Substitutions in a nanobody against a Streptomyces ANTAR domain-containing protein

The target is an ANTAR domain-containing protein from Streptomyces: MFDAHLTERGGDGCRTGEALVRELEEEIKELRSALTANAPVDQAIGVILAVAQTTAADAWDDLREMSMRTGVRLGALAEQVVEWGRTGLLSDDIRAELERRLTVRSTEHRARRQPTRGIPPR

The starting binder is a nanobody, numbered sequentially along its chain: QVQLVESGGGLVQAGGSLTLSCVASGRTSSIGAMGWFRQAPGKEREFVAAILLSGGNTNYADSVKGRFTISRDDAKNTVYLQMNSLKPEETAVYYCAADSLLVLTRSPKFYDYWGQGTQVTVSS

Modelled complex:
Amino acid sequence: MFDAHLTERGGDGCRTGEALVRELEEEIKELRSALTANAPVDQAIGVILAVAQTTAADAWDDLREMSMRTGVRLGALAEQVVEWGRTGLLSDDIRAELERRLTVRSTEHRARRQPTRGIPPR
Amino acid sequence: QVQLVESGGGLVQAGGSLTLSCVASGRTSSIGAMGWFRQAPGKEREFVAAILLSGGNTNYADSVKGRFTISRDDAKNTVYLQMNSLKPEETAVYYCAADSLLVLTRSPKFYDYWGQGTQVTVSS
């Protein structure tokens, strides 16, 4: 969510209305640009959420850690994760890191109705 | 945990067709993708085709595109490889493999489960 701020009060005339419309159009354009720049990361978080059945914060950490460990920039990694969701295709090194993250999380989640020791998660 | 059993191999003349089948049993709910690999004598195992078990996306080796078709029957836990216009170079043992993730990977190292293989011989 971006910091959009209205700089004018209501009650303006027609000429001021045209200036306000132009200003709002510029703000909409800026907001749309920011949303576009962040969309792949948000979409990739959603893919990881669904696969790992975890929180958005954990999914973001997974994506960030995958980026650091593979050396792929976060935005480019996010685009690959989204593409994987569409096509099933994923590079071997990112696939290996994804599997590592899913394995760690699966191990931390206890299987339903299995006799295991430890503190139940909340 | 997962067992894979191939069938449908045999002898066929060049230009002919065969359909291979692979039946999965055991913990099949843990499988995300299945595929076919082949290994000719003295050569490394090579990727042929793979299919996601959700959504149905496929991936083919360039050498078989347009001639081979991978498909699945979810009710039977079976994946098929329809091979048309077979060439003598495609004589090999064909292996079924299964991957726990929904990834169309070409690298055999990521497949956790393997069948025993079925011989396909294409005569000149």

All structures and binding effects described here are inferred by computation, and none has been observed experimentally.

The binder's Ser100, in CDR3, only grazes the target's Glu99. Would you rate Ser100 to Asn as positive, negative or null for predicted affinity?

Prediction: Negative, most likely. The mutant cannot be placed on the target with confidence, and the starting design remains the running best. So faint a contact does not explain the loss, though the larger side chain may disturb the loop.

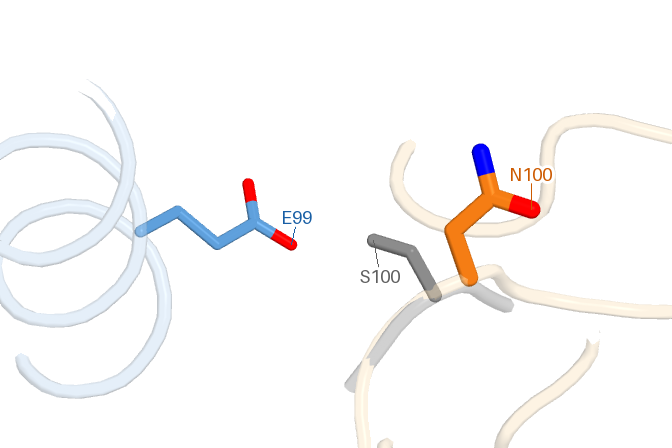
Ser100 to Asn beside the target's Glu99, with the old side chain gray, the new one orange and target residues blue. Here and below, any dashes link polar atoms that lie close in one sampled model; the text counts only contacts that most of the models share.

In CDR2, the binder's Asn57 hydrogen bonds to the backbone of the target's Arg86 and Thr87 and rests against Thr87. Is Asn57 to Ser expected to be deleterious to binding?

Prediction: Yes, deleterious. No reliable binding arrangement emerges, so Asn57 stays. Serine can also form hydrogen bonds, but it is shorter and probably cannot bridge the same backbone groups.

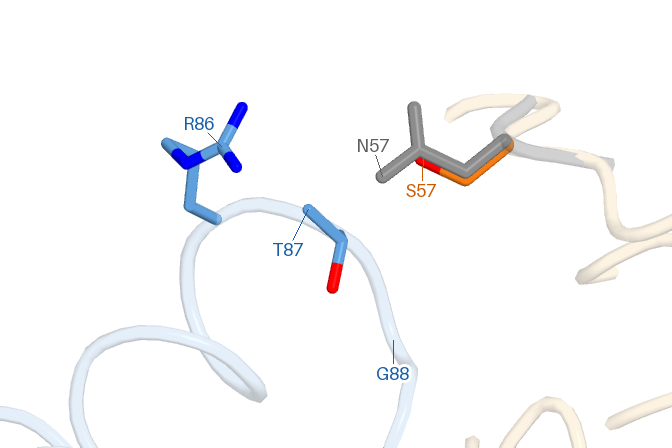
Asn57 to Ser, with the target's Arg86, Thr87 and Gly88.

The next mutant alters the same binder residue, whose amide meets the backbone of the target's Arg86 and Thr87. Is the binder with Asn57 to Trp modelled as weaker or stronger?

Prediction: Weaker. Its position on the target is again uncertain, and the running best is unchanged. Since a smaller and a much larger residue both fare worse, this site seems to depend on the particular reach and hydrogen bonding of the amide.

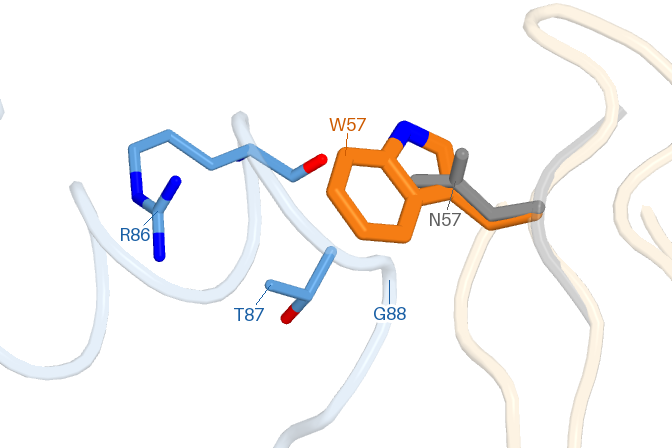
Asn57 to Trp laid onto the earlier pose, with the target's Arg86, Thr87 and Gly88.

The binder's Thr105, in CDR3, makes glancing contact with the target's Arg95. Should Thr105 to Asp favour binding or disfavour it?

Prediction: It disfavours binding. The mutant has no dependable pose and is set aside. An acid might seem a natural partner for arginine, but the target's Asp92 is also nearby, and repulsion or the cost of burying a charge could outweigh the attraction.

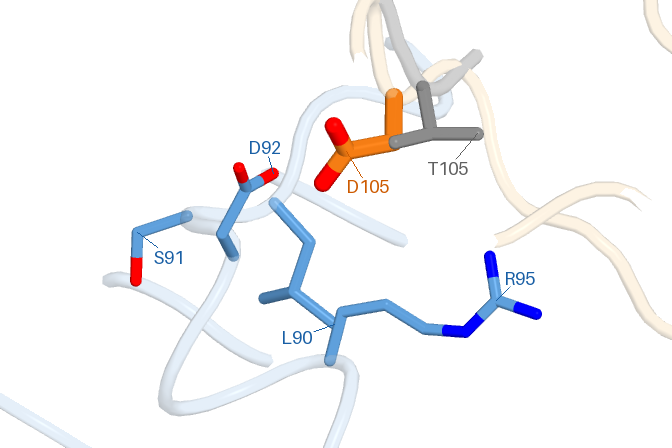
Thr105 to Asp laid onto the earlier pose, with the target's Leu90, Ser91, Asp92 and Arg95.

The binder's Thr105 still sits at the edge of the target's Arg95. Is the predicted effect of Thr105 to Ser positive, negative or null?

Prediction: Positive, most likely, and this mutant becomes the running best. Ser105 itself only brushes Arg95, but the binder shifts on the target. The backbone of the binder's Phe110 gains a hydrogen bond to Arg95, while its Ser107 loses one to the target's Asp92. Removing threonine's methyl group may give the loop room to settle more favourably.

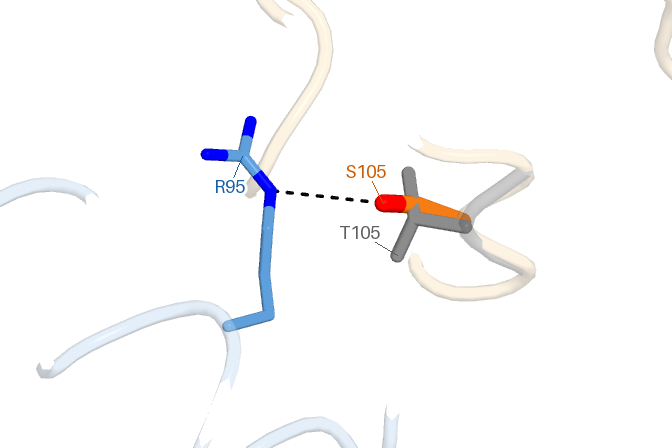
Thr105 to Ser near the target's Arg95, with the old binder laid onto the new pose.

The binder's Phe110, in CDR3, lies against Asp92, Arg95 and Ala96 on a target helix, and its backbone hydrogen bonds to Arg95. Is Phe110 to Leu likely to harm binding?

Prediction: Yes, severely. The modelled complex is no longer trustworthy, and Phe110 is kept. Leucine is hydrophobic too, but its branched shape probably cannot cover this stretch of helix as a flat aromatic ring does.

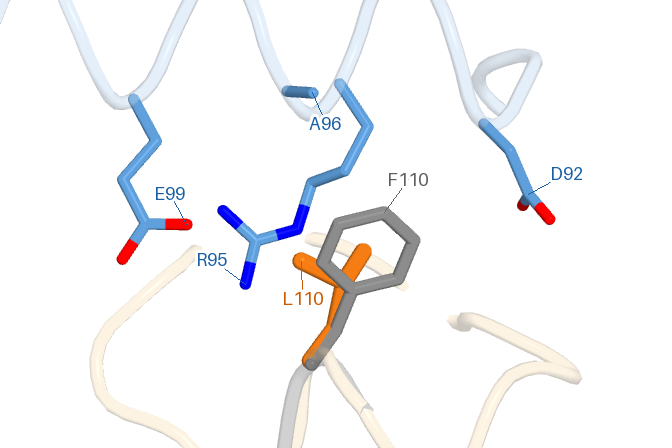
Phe110 to Leu laid onto the earlier pose, with the target's Asp92, Arg95, Ala96 and Glu99.

In the running best, Ser107 of CDR3 scarcely reaches the target's Asp92. Does Ser107 to Asn give a weaker or a stronger computed binder?

Prediction: Stronger, and the substitution joins Ser105 in the running best. Asn107 forms a hydrogen bond to Asp92. The longer side chain appears to span the gap left when the binder shifted, and its amide is a good donor for an acidic partner.

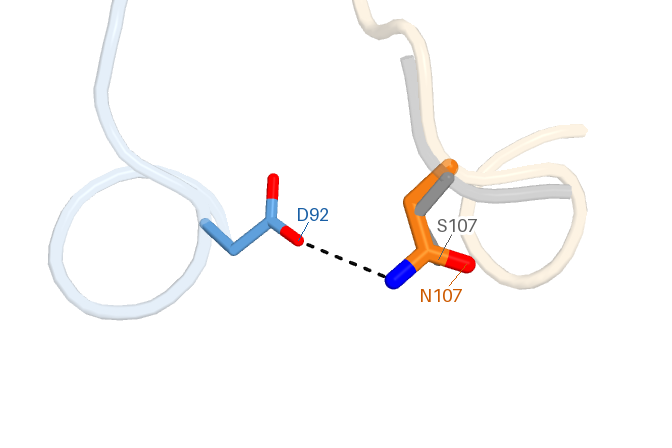
Ser107 to Asn, with the target's Asp92.

The binder's Ser105 lightly touches the target's Arg95. With Asn107 in place, is Ser105 to Thr expected to favour binding or disfavour it?

Prediction: It strongly disfavours binding. No convincing pose is found, so Ser105 stays. The contacts do not account for so large a drop, especially as the starting design carries threonine here. The extra methyl group may be harder to accommodate alongside Asn107, and serine is preferred in both settings.

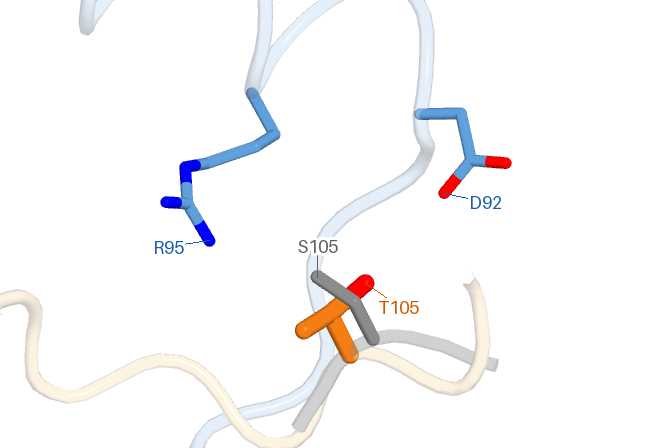
Ser105 to Thr, with the target's Asp92 and Arg95.

The binder's Leu102, in CDR3, hydrogen bonds through its backbone to the target's Trp84. How would you rate Leu102 to Pro for predicted affinity: positive, negative or null?

Prediction: Positive, most likely, and Pro102 is carried into the running best. It keeps the backbone hydrogen bond and now nestles against the target's Val51 and Trp84. Next door, the binder's Leu101 gains contact with the target's Leu98. Proline's compact ring probably suits this hydrophobic patch, and it may also hold the loop in a useful shape.

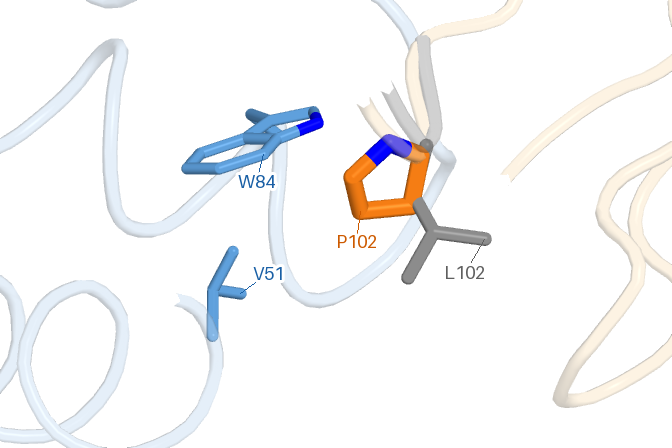
Leu102 to Pro, with the target's Val51 and Trp84.

The binder's Phe110 continues to cover the target's Asp92, Arg95 and Ala96, with its backbone bonded to Arg95. Is Phe110 to Gly deleterious to modelled binding?

Prediction: Yes, highly deleterious, and the running best stands. Gly110 retains the backbone hydrogen bond but has no side chain to lay on the helix, and the binder's Leu101 loses touch with the target's Leu98. The ring seems to supply much of this position's value, although glycine may also loosen the loop.

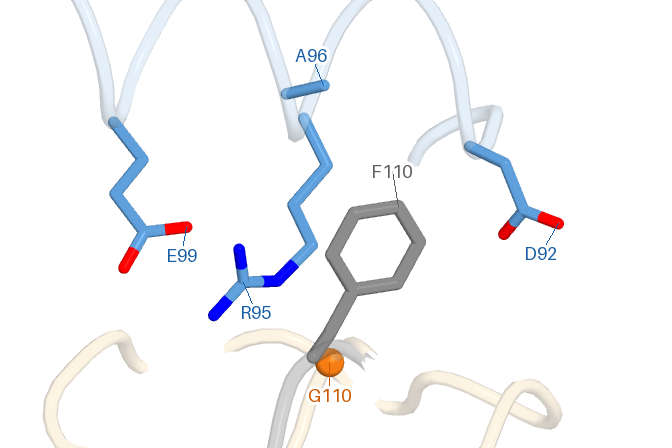
Phe110 to Gly, with the target's Asp92, Arg95, Ala96 and Glu99.

The binder's Asp99, in CDR3, forms a salt bridge with the target's Arg95. Weaker or stronger in the model: the binder with Asp99 to Gln?

Prediction: Neither. The mutant does about as well as the running best, which keeps Asp99. Gln99 replaces the salt bridge with a hydrogen bond to the same arginine, suggesting that a neutral polar partner can serve here.

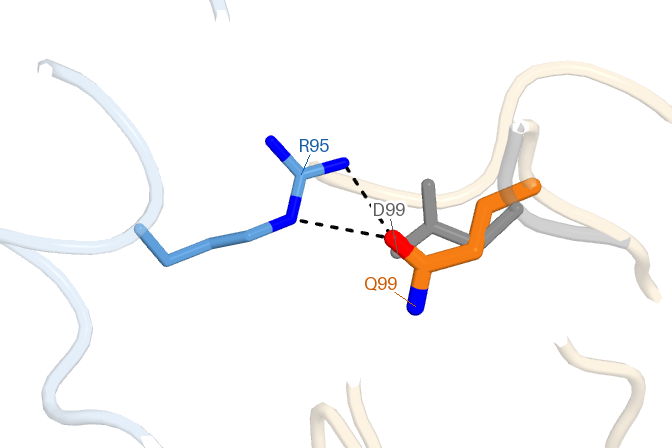
Asp99 to Gln, with the target's Arg95.

The ring of the binder's Phe110 rests on the target's Asp92, Arg95 and Ala96, and its backbone bonds to Arg95. Is Phe110 to Tyr predicted to favour binding or disfavour it?

Prediction: It disfavours binding, and Phe110 is retained. Tyr110 still lies against Asp92 and Arg95 and hydrogen bonds to the backbone of Asp92, but the Ala96 contact and the backbone bond to Arg95 disappear. Elsewhere, the binder's Leu52 meets the target's Gly88 and its Ser105 bonds to Arg95, while its Leu101 leaves the target's Leu98 and its Asn107 no longer bonds to Asp92. Making room for the hydroxyl apparently costs more than it returns. The drop is smaller than with leucine or glycine, consistent with a preference for an aromatic ring.

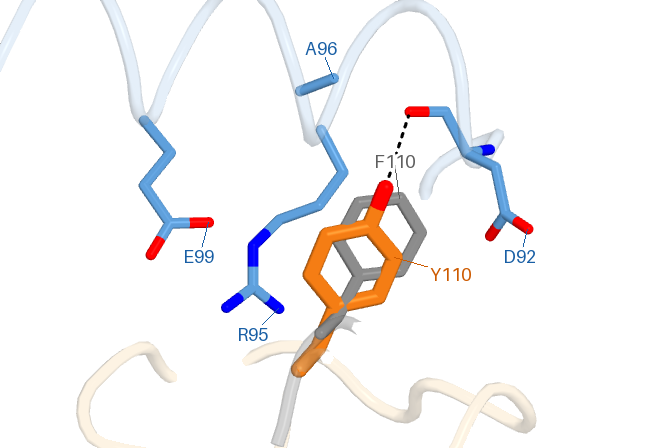
Phe110 to Tyr, with the target's Asp92, Arg95, Ala96 and Glu99.

The binder's Asp112, in CDR3, sits close to the target's Glu99, which is also negatively charged. Is Asp112 to Tyr positive, negative or null for computed affinity?

Prediction: Most likely negative, by a wide margin. The mutant finds no well-supported position on the target, and Asp112 stays. Removing a like charge might be expected to help, so the contacts do not explain this result. Aspartate may support the shape of the loop, or tyrosine may be too bulky.

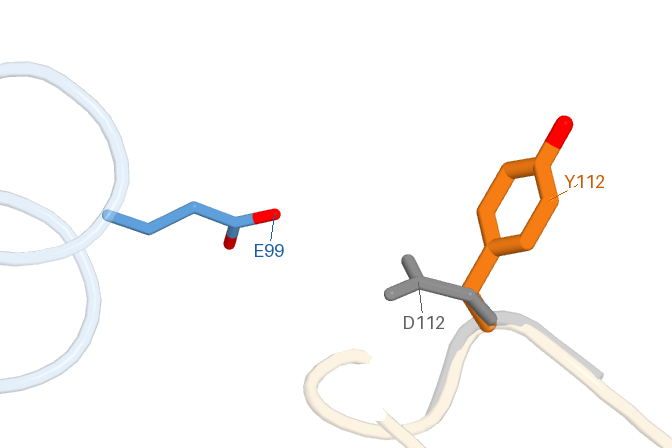
Asp112 to Tyr laid onto the earlier pose, with the target's Glu99.

The binder's Leu101, in CDR3, fits against the target's Arg95, Leu98 and Glu99. Would Leu101 to Phe be deleterious to predicted binding?

Prediction: Yes, deleterious, so the running best keeps Leu101. Phe101 holds those contacts and also reaches the target's Trp84 and Leu102, and the binder's Ser105 gains a hydrogen bond to Arg95. However, the binder's Pro102 no longer packs against Val51 and Trp84, and its Phe110 loses the backbone bond to Arg95. The larger side chain seems to win its own contacts by displacing others.

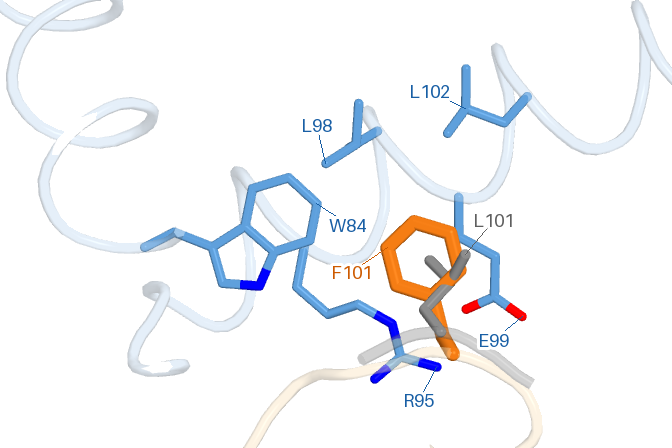
Leu101 to Phe, with the target's Trp84, Arg95, Leu98, Glu99 and Leu102.

The binder's Pro102 sits against the target's Val51 and Trp84, with a backbone hydrogen bond to Trp84. Is the binder with Pro102 to Ala expected to be weaker or stronger?

Prediction: Much weaker, and Pro102 is kept. Ala102 preserves the hydrogen bond but loses the snug fit against both target residues. Leucine, alanine and proline all make that bond, so proline's advantage probably comes from the packing and rigidity of its ring.

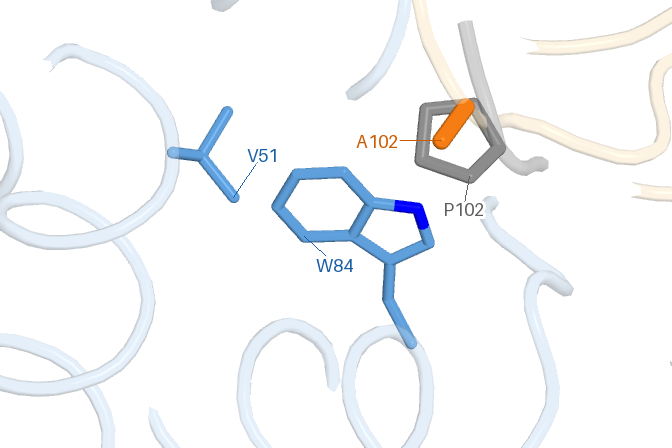
Pro102 to Ala, with the target's Val51 and Trp84.

The binder's Arg106, in CDR3, has no persistent contact with the target. Should Arg106 to Thr favour binding or disfavour it?

Prediction: Neither, it seems, and the running best keeps Arg106. Thr106 likewise makes no lasting contact, which probably explains why the change in size and charge matters so little.

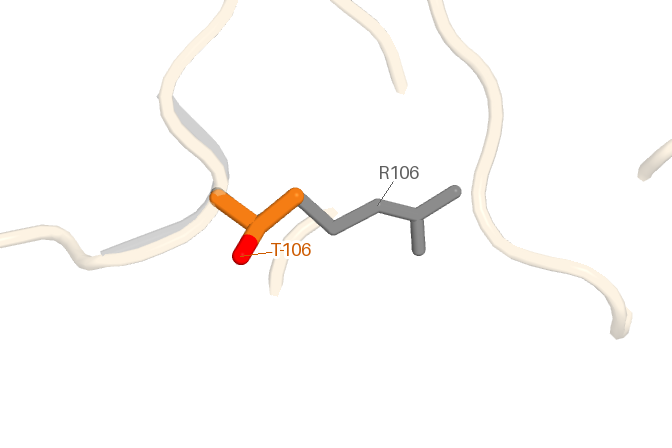
Arg106 to Thr, with no target residue close enough to be drawn.

The best design overall combines Thr105 to Ser, Ser107 to Asn and Leu102 to Pro. It has a confidently modelled interface and is predicted to bind far better than the starting design.

Its sequence is: QVQLVESGGGLVQAGGSLTLSCVASGRTSSIGAMGWFRQAPGKEREFVAAILLSGGNTNYADSVKGRFTISRDDAKNTVYLQMNSLKPEETAVYYCAADSLPVLSRNPKFYDYWGQGTQVTVSS

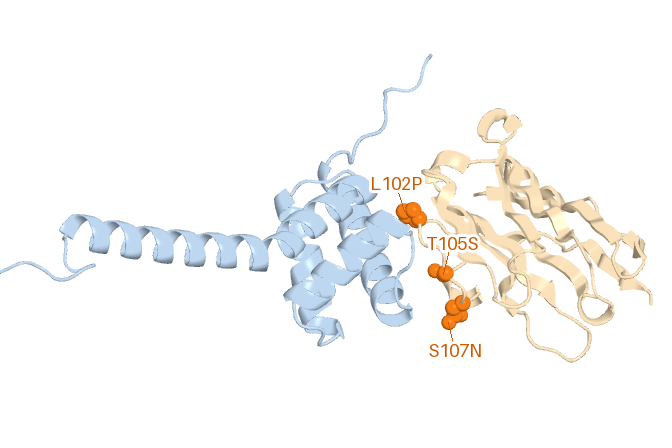
The whole final complex, with the target pale blue, the binder pale orange and the side chains that differ from the start as orange spheres.

For this target, the predictions favour a closely fitted CDR3 around Arg95 and Trp84. On the helix bearing Arg95, they favour an unsubstituted aromatic ring at binder position 110, leucine at 101 and an asparagine at 107 that reaches Asp92. Binder position 99 can meet Arg95 with either aspartate or glutamine. Proline at binder position 102 suits the target's hydrophobic Val51 and Trp84, and a small serine is preferred at 105.

At the target's helix end and adjoining loop, the predictions favour keeping the binder's Asn57 against the backbone of Arg86 and Thr87. The binder's Val103 contacts Trp84, Leu90 and Arg95, its Leu104 pairs backbone to backbone with Gly88, and both Leu104 and Asn59 rest on Leu89, although these three binder positions are untested.

The predictions argue against extra bulk at binder positions 100, 101 and 105, an acid at 105, and loss of the rings at 102 and 110. They also disfavour tyrosine at 110 or 112, even where it adds a hydrogen bond or removes a like charge. A new contact appears worthwhile only when the rest of the loop keeps its fit.